# Designing a minibinder against YceD

This site poses a problem of mixed chemistry: acidic and basic side chains lie among leucines, prolines and exposed loop backbone. A binder has to cover nonpolar surface while offering partners to the polar groups it takes away from water. The target is the large ribosomal RNA subunit accumulation protein YceD, from Gammaproteobacteria. All structures and outcomes here are computed predictions, and none comes from an experiment.

Target sequence: MSTPRALVHRVDFRRLATHQGRIEGRLDLVRLDRVAAETINAQAGDTPVDVDLVFREDAQRRVHVEGDIRTTLRLECQRCLNAFDHPMNVDVAGVVVGDDEAAANVPREHEPVLADGEMLDVHALVADELLLALPSVARCSRAECAAQYVDDDMPRRDVKNDEERNNPFAVLSQLKRDD

Starting minibinder, 74 residues: GEYAYLFIRYFKRNLGIDFSEEEVKKLLKSKNFEELKKIFLPYVKEKYGVDPKELKLIIAQMNIAEHRLVKRYQ

Computed backbone of the complex, before any changes:
Amino acid sequence: MSTPRALVHRVDFRRLATHQGRIEGRLDLVRLDRVAAETINAQAGDTPVDVDLVFREDAQRRVHVEGDIRTTLRLECQRCLNAFDHPMNVDVAGVVVGDDEAAANVPREHEPVLADGEMLDVHALVADELLLALPSVARCSRAECAAQYVDDDMPRRDVKNDEERNNPFAVLSQLKRDD
Amino acid sequence: GEYAYLFIRYFKRNLGIDFSEEEVKKLLKSKNFEELKKIFLPYVKEKYGVDPKELKLIIAQMNIAEHRLVKRYQ
């Protein structure tokens, strides 16, 4: 494949969606201050963030953004304090809106993505999606780490199905939901 | 405001917490994190019947989310 393009910073999301436009590009992690702050030893050129997003307009004139963000972040394990690499492939699926009032009217099955009027800050979107996908407690997968430490700072709940293994609070959705 | 939508997404994705349409509108109109907490915590407690240990964990998740999602500069 050819040399990756630098990721565009800001776009007119409705104009892009009208033509079912695609944004594909690469960011250097150090450009995403909020994400870099959650990692260790981030240096310029070390951590590419690859982004592929498609915009489309539905029959109700809502603008959807869909695609993925791929990177590998260097995190500190909260159990053993050693560095480890955390690969991420984040699926993006949202409805782009220009203000808080529009965001409030997005149907519940969709996630709002807040733009500033007509302009979407694509770098901020990428940062937000990565931060949303980061684990609450970073832990490496090394066997010696798990064997040496007991995790007293995390909830211990019996999980009865595969859907609940990756979310310590998933059981809340099963207990007393009134729909 | 401008950060409340990130909280809604965070808690839906990480805790499986779905807000009613009415609560989403209230959360989006909050002016700061403290107002957001005053709406969020009673709702979760009543809707899901969480015990005190679970509530402490949810509060810890809110503090992590605030640090990650709300601090946009500095």

Initially, binder helix 1 faces target E111, D128, E129 and L132, helix 2 meets target A104, and helix 4 spans target R34, E38, the L134 to S136 loop and F169. Residues numbered above 74 always belong to the target. Each variant is built from and compared with the baseline, the best design so far.

## Helices 1 and 2 and the acidic patch

The first variant combines Y to G at position 5, L to K at position 6 and R to M at position 13, and computed binding goes down sharply. In the baseline, binder Y5 rests against L114, L6 lies against D128, and R13 forms salt bridges with E111 and E129. The variant cannot be placed reliably, but glycine's missing side chain and methionine's missing charge are plausible causes.

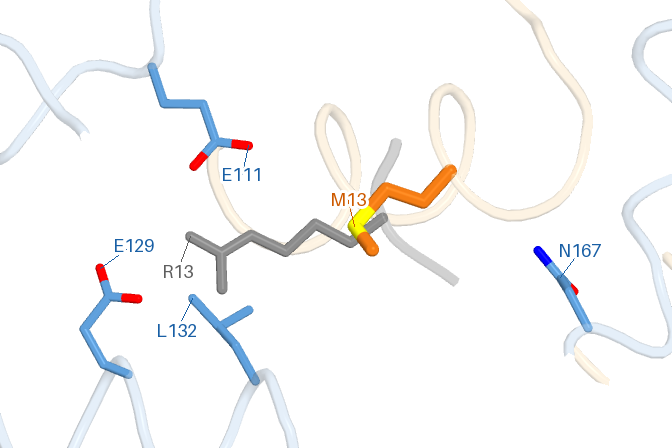
R to M at position 13, overlaid on the earlier pose, with the old side chain gray, the new one orange and target E111, E129, L132 and N167 blue. Throughout, dashed lines are the polar contacts of just the one model drawn; only those that persist from model to model count as bonds in the text.

With E to Q at both positions 21 and 54, computed binding goes up. Binder E21 only grazes R108, whereas Q21 meets A104 and hydrogen-bonds to N105. On helix 4, Q54 gives up a salt bridge with R157 and contact with L172. The gain on helix 2 may outweigh that loss, though neither mutation is tested alone. Both are carried forward.

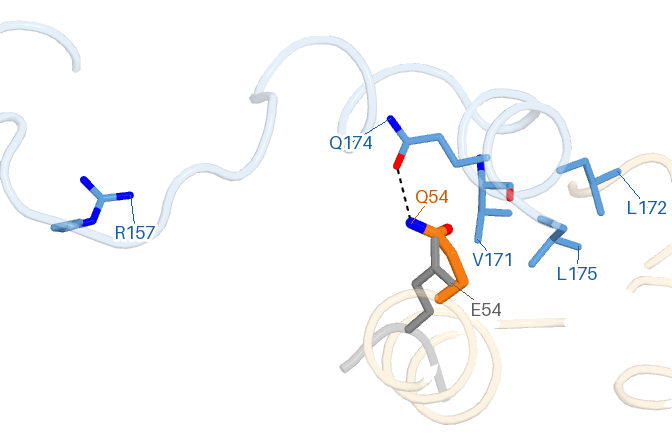
E to Q at position 54, with target R157, V171 and L172.

Next come R to E at position 9 and K to A at position 25, and computed binding goes far down. Binder R9 pairs with E111 and E129, and K25 with E101. Neither replacement holds a contact, and the binder sits differently. Reversing one positive charge and deleting another probably spoils the match to this acidic surface.

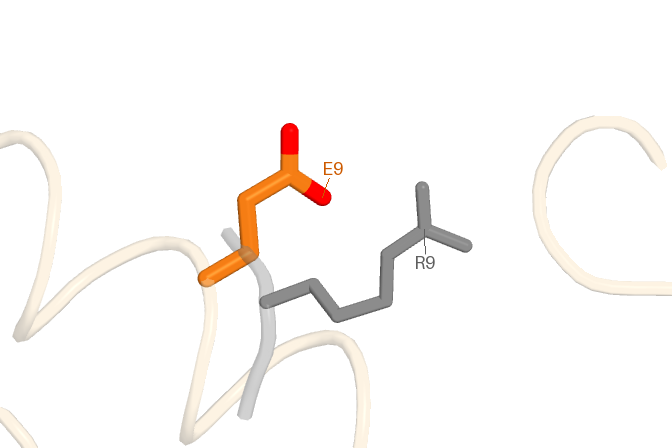
R to E at position 9, with the old binder overlaid on the new pose and no target residue near enough to draw.

## Helix 4 and the binder's loops

Computed binding goes down with G to W at position 16 and H to Y at position 67. Binder position 16 has no lasting contact in either form, and position 67 stays at the fringe of target E38. The contacts do not explain the drop, although a loop can depend on glycine's backbone freedom.

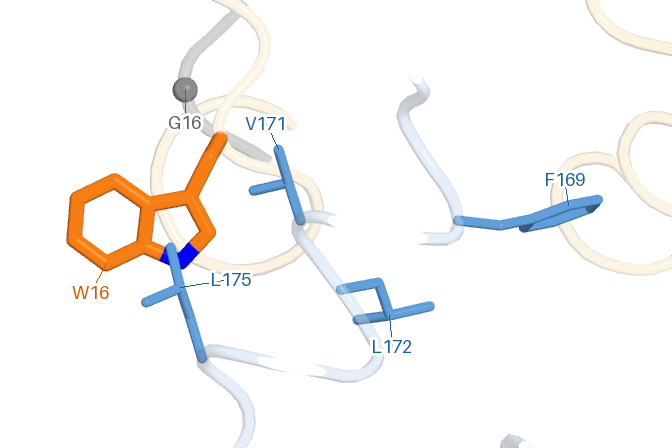
G to W at position 16, with target F169, V171, L172 and L175.

Pairing V to L at position 50 with R to Y at position 68 also sends computed binding down. Binder L50 merely brushes L175. R68 donates hydrogen bonds to the backbone of L134 and P135, while Y68 bonds to that of L131 instead, and binder Q61 loses its bond to S136. Arginine's broad guanidinium group probably suits these backbone carbonyls better than a hydroxyl does.

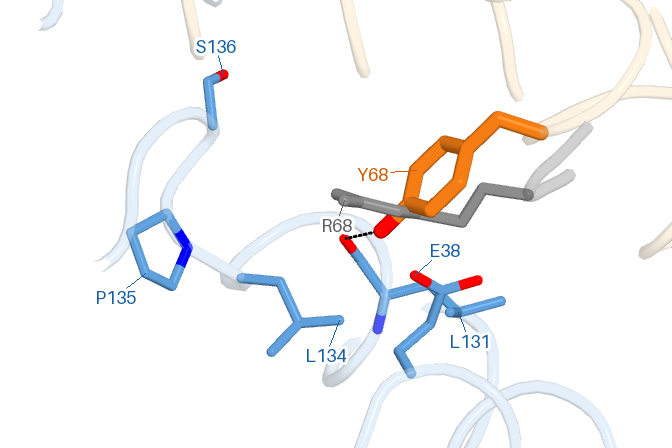
R to Y at position 68, with target L131, L134, P135 and S136.

## Around target P112 and D128

A variant carries E to G at position 2, Y to F at position 5 and F to L at position 19, and computed binding goes up. Binder F5 keeps tyrosine's contact with P112, G2 comes lightly against D100 and L114, and the backbone of L19 gains a hydrogen bond to R108. Binder Q21 trades N105 for V106 and R108, and N14 bonds to S136. Removing an acid near D100 may help, but the contributions cannot be separated. All three mutations join the baseline.

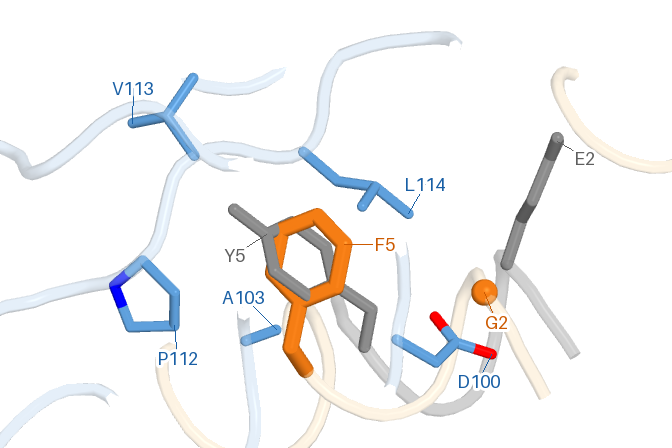
Y to F at position 5 and E to G at position 2, with target D100, A103, P112 and L114.

After G to F at position 16, Y to E at position 48 and R to I at position 72, computed binding goes down steeply, and no dependable placement emerges. Binder G16 and Y48 have only marginal contacts in the baseline, but R72 forms a salt bridge with D128 despite the nearby positive charge of target R34. Losing that bridge may matter, as may disturbing the binder's own fold.

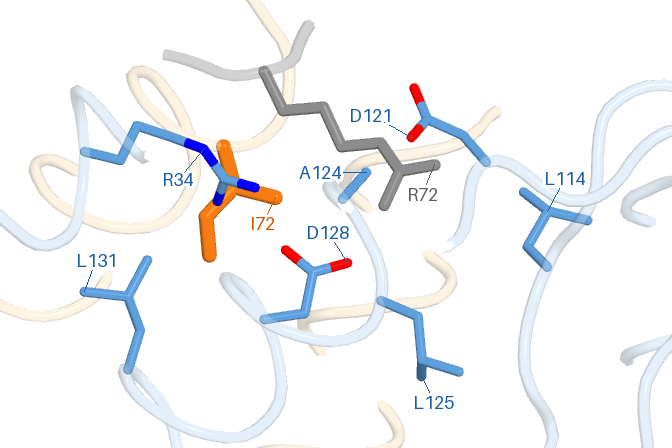
R to I at position 72, overlaid on the earlier pose, with target R34, D128 and L131.

The mutations R to L at position 9 and V to A at position 24 bring computed binding down by a large margin. Binder L9 still lies against E111 and L132 but cannot form arginine's salt bridges, and the shorter A24 loses R108. Since nonpolar contact survives at position 9, the result suggests that charge matters there, though position 24 may share the blame.

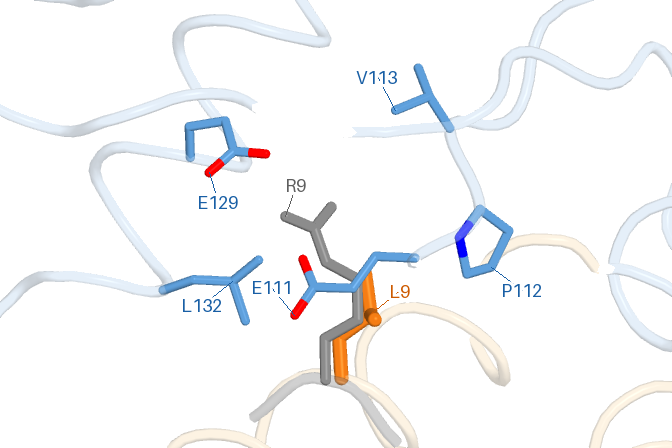
R to L at position 9, with target E111, E129 and L132.

## Target L131 to S136

When L to F at position 57 accompanies R to Y at position 68, computed binding goes down sharply. Binder F57 finds no stable partner, and Y68 leans on target E38 without arginine's salt bridge or its bonds to the L134 and P135 backbone. Both variants with Y68 lose those backbone bonds, which strengthens the case for arginine.

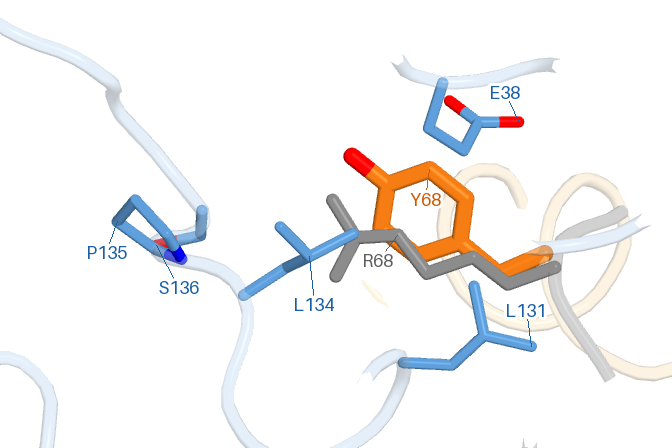
R to Y at position 68, with target E38, L134 and P135.

Combining Y to F at position 10, L to F at position 57 and V to A at position 70 makes computed binding go up. Binder position 10 exchanges a hydrogen bond to S136 for nonpolar contact with L132. F57 settles against P168 and F169, which leucine only skims, while position 70 stays off the interface. Better hydrophobic contact is a reasonable explanation, and F57 is evidently tolerated with R68 present. All three mutations are kept.

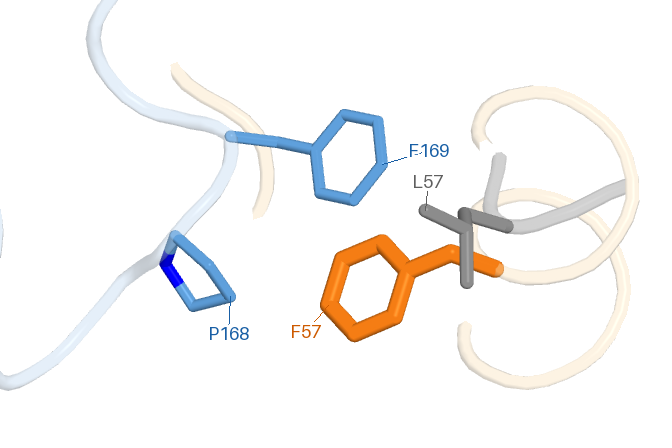
L to F at position 57, with target P168 and F169.

For L to M at position 6, F to Y at position 10 and V to M at position 24, computed binding goes down. Binder M6 reaches L132 as well as D128, and Y10 and M24 keep their predecessors' partners, but binder L28 loses A104. These small differences offer no clear cause; ordering flexible methionines or burying a hydroxyl may carry a cost.

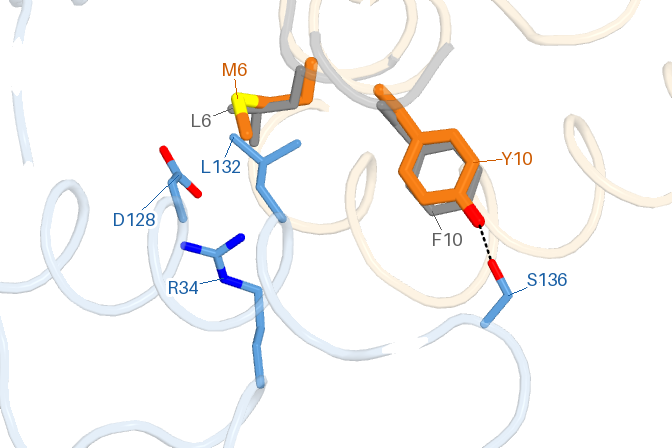
L to M at position 6 and F to Y at position 10, with target D128, L132 and S136.

With L to F at position 6 and H to R at position 67, computed binding again goes down. Binder F6 adds contact with L131 and L132, and R67 turns a glancing approach to target E38 into a salt bridge. The pose shifts, perhaps to accommodate the ring. Added contacts need not mean a better overall fit.

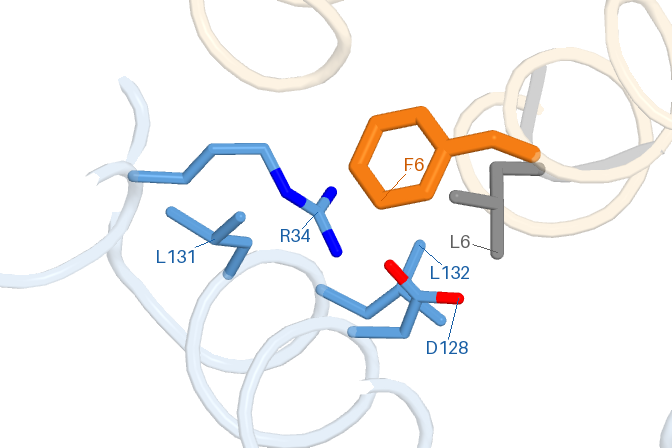
L to F at position 6, with target R34, D128, L131 and L132.

## Helix 4 and the loops at S136 and F169

The next variant has L to F at position 15 and Q to E at position 54, and its computed binding goes down. Binder F15 presses closer to L172, and E54 bonds to N167 and meets F169. However, the pose shifts, and binder F5 leaves V113 and L114 while V24 leaves A104. Gains at one edge may be paid for at the other.

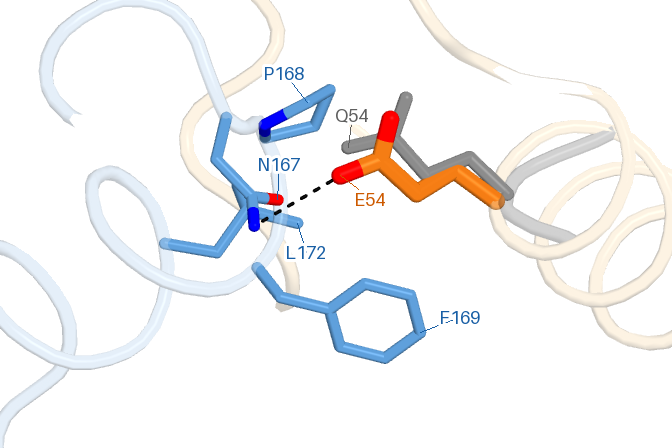
Q to E at position 54, with target N167, P168, F169 and L172.

Together, R to Y at position 13, K to R at position 47 and R to E at position 68 drive computed binding far down, leaving no trustworthy pose. In the baseline, binder R13 lies against L132 and K47 against R177 and D178. Glutamate cannot donate R68's hydrogen bonds to the target backbone, making it a likely but unproven cause.

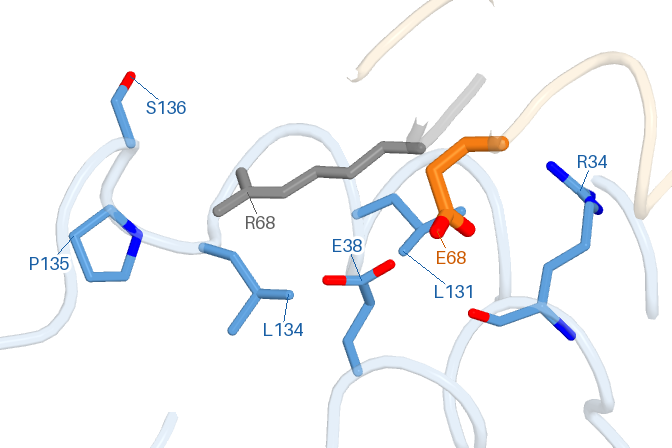
R to E at position 68, overlaid on the earlier pose, with target E38, L134 and P135.

With I to V at position 17 and Q to E at position 61, computed binding goes up. Binder E61 retains the hydrogen bond to S136, and a carboxylate may accept it more strongly than an amide. In a shifted pose, binder V17 gains contact with F169, Y48 with P168 and F169, and R9 with E111. Either mutation could be responsible, and both enter the baseline.

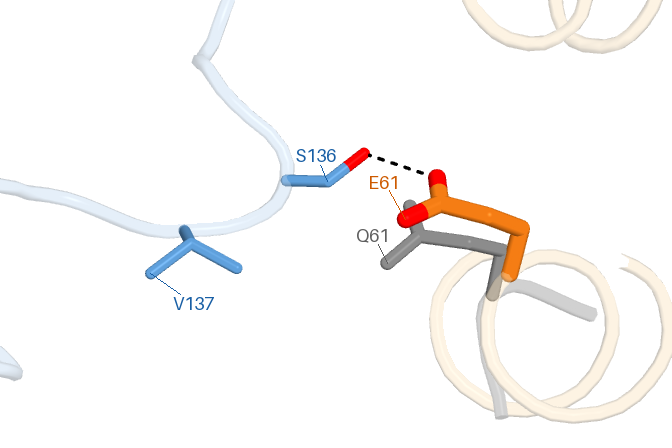
Q to E at position 61, with target S136 and V137.

## Outlying positions and helix 1

Changing E to D at position 22, Y to I at position 43 and L to Q at position 55 takes computed binding down. None of these binder positions engages the target before or after, so the contacts give no explanation. The packing or stability of the binder's helices may suffer.

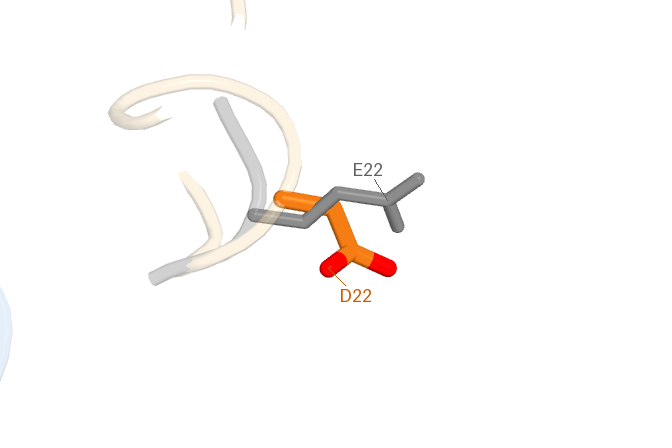
E to D at position 22, with no target residue near enough to draw.

With L to F at position 6 and L to Y at position 15, computed binding goes down a long way. Binder F6 again extends from D128 to L131 and L132, and Y15 meets F169 more fully than leucine does. These gains do not account for the result, though both positions may have little tolerance for aromatic bulk.

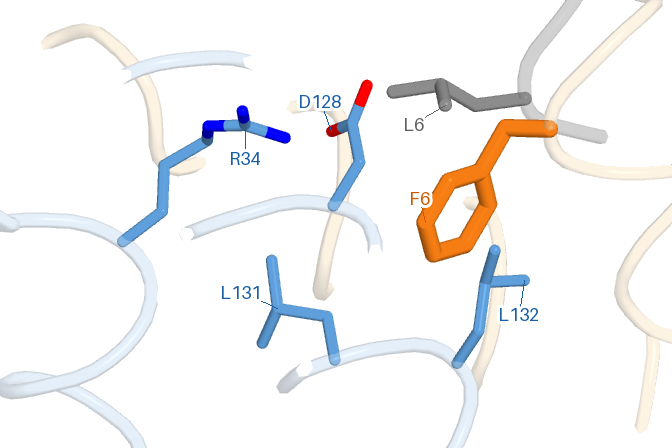
L to F at position 6, beside target R34, D128, L131 and L132.

## The whole interface

The best design is the baseline that takes in V17 and E61, and it also carries G2, F5, F10, L19, Q21, Q54, F57 and A70. Its computed binding is far above that of the start, and its interface is predicted with confidence.

Final sequence: GGYAFLFIRFFKRNLGVDLSQEEVKKLLKSKNFEELKKIFLPYVKEKYGVDPKQLKFIIAEMNIAEHRLAKRYQ

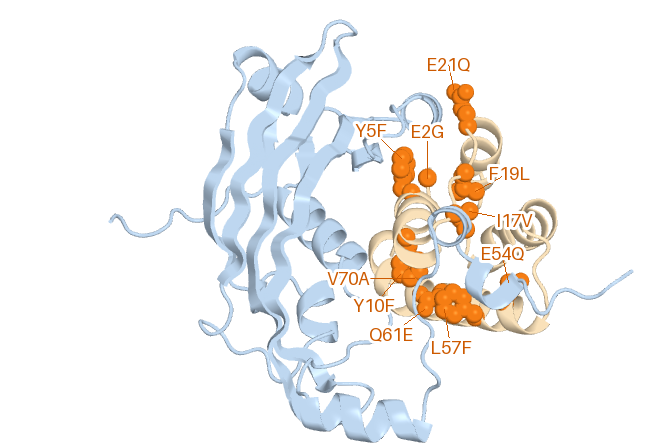
The final complex, with the target pale blue, the binder pale orange and side chains that differ from the start as orange spheres.

Because every variant combines mutations, the preferences of single positions remain inferences. The predictions favor arginine at binder positions 9 and 13, facing E111 and E129, at position 72, facing D128, and at position 68, where it bonds to the backbone of L131, L134 and P135. They favor neutral amides at positions 21 and 54, bonding to N105 and the F169 backbone, and a hydrogen-bond acceptor such as glutamate at position 61 for S136.

For nonpolar contact, the predictions favor binder F5 against A103, P112 and L114, F10 against L132, and V24 against A104, with V17, Y48, V50 and I58 gathered around target F169. They argue against removing the interface arginines, enlarging the leucines at positions 6 and 15, replacing G16 with an aromatic residue, or assuming that positions away from the interface are free to change.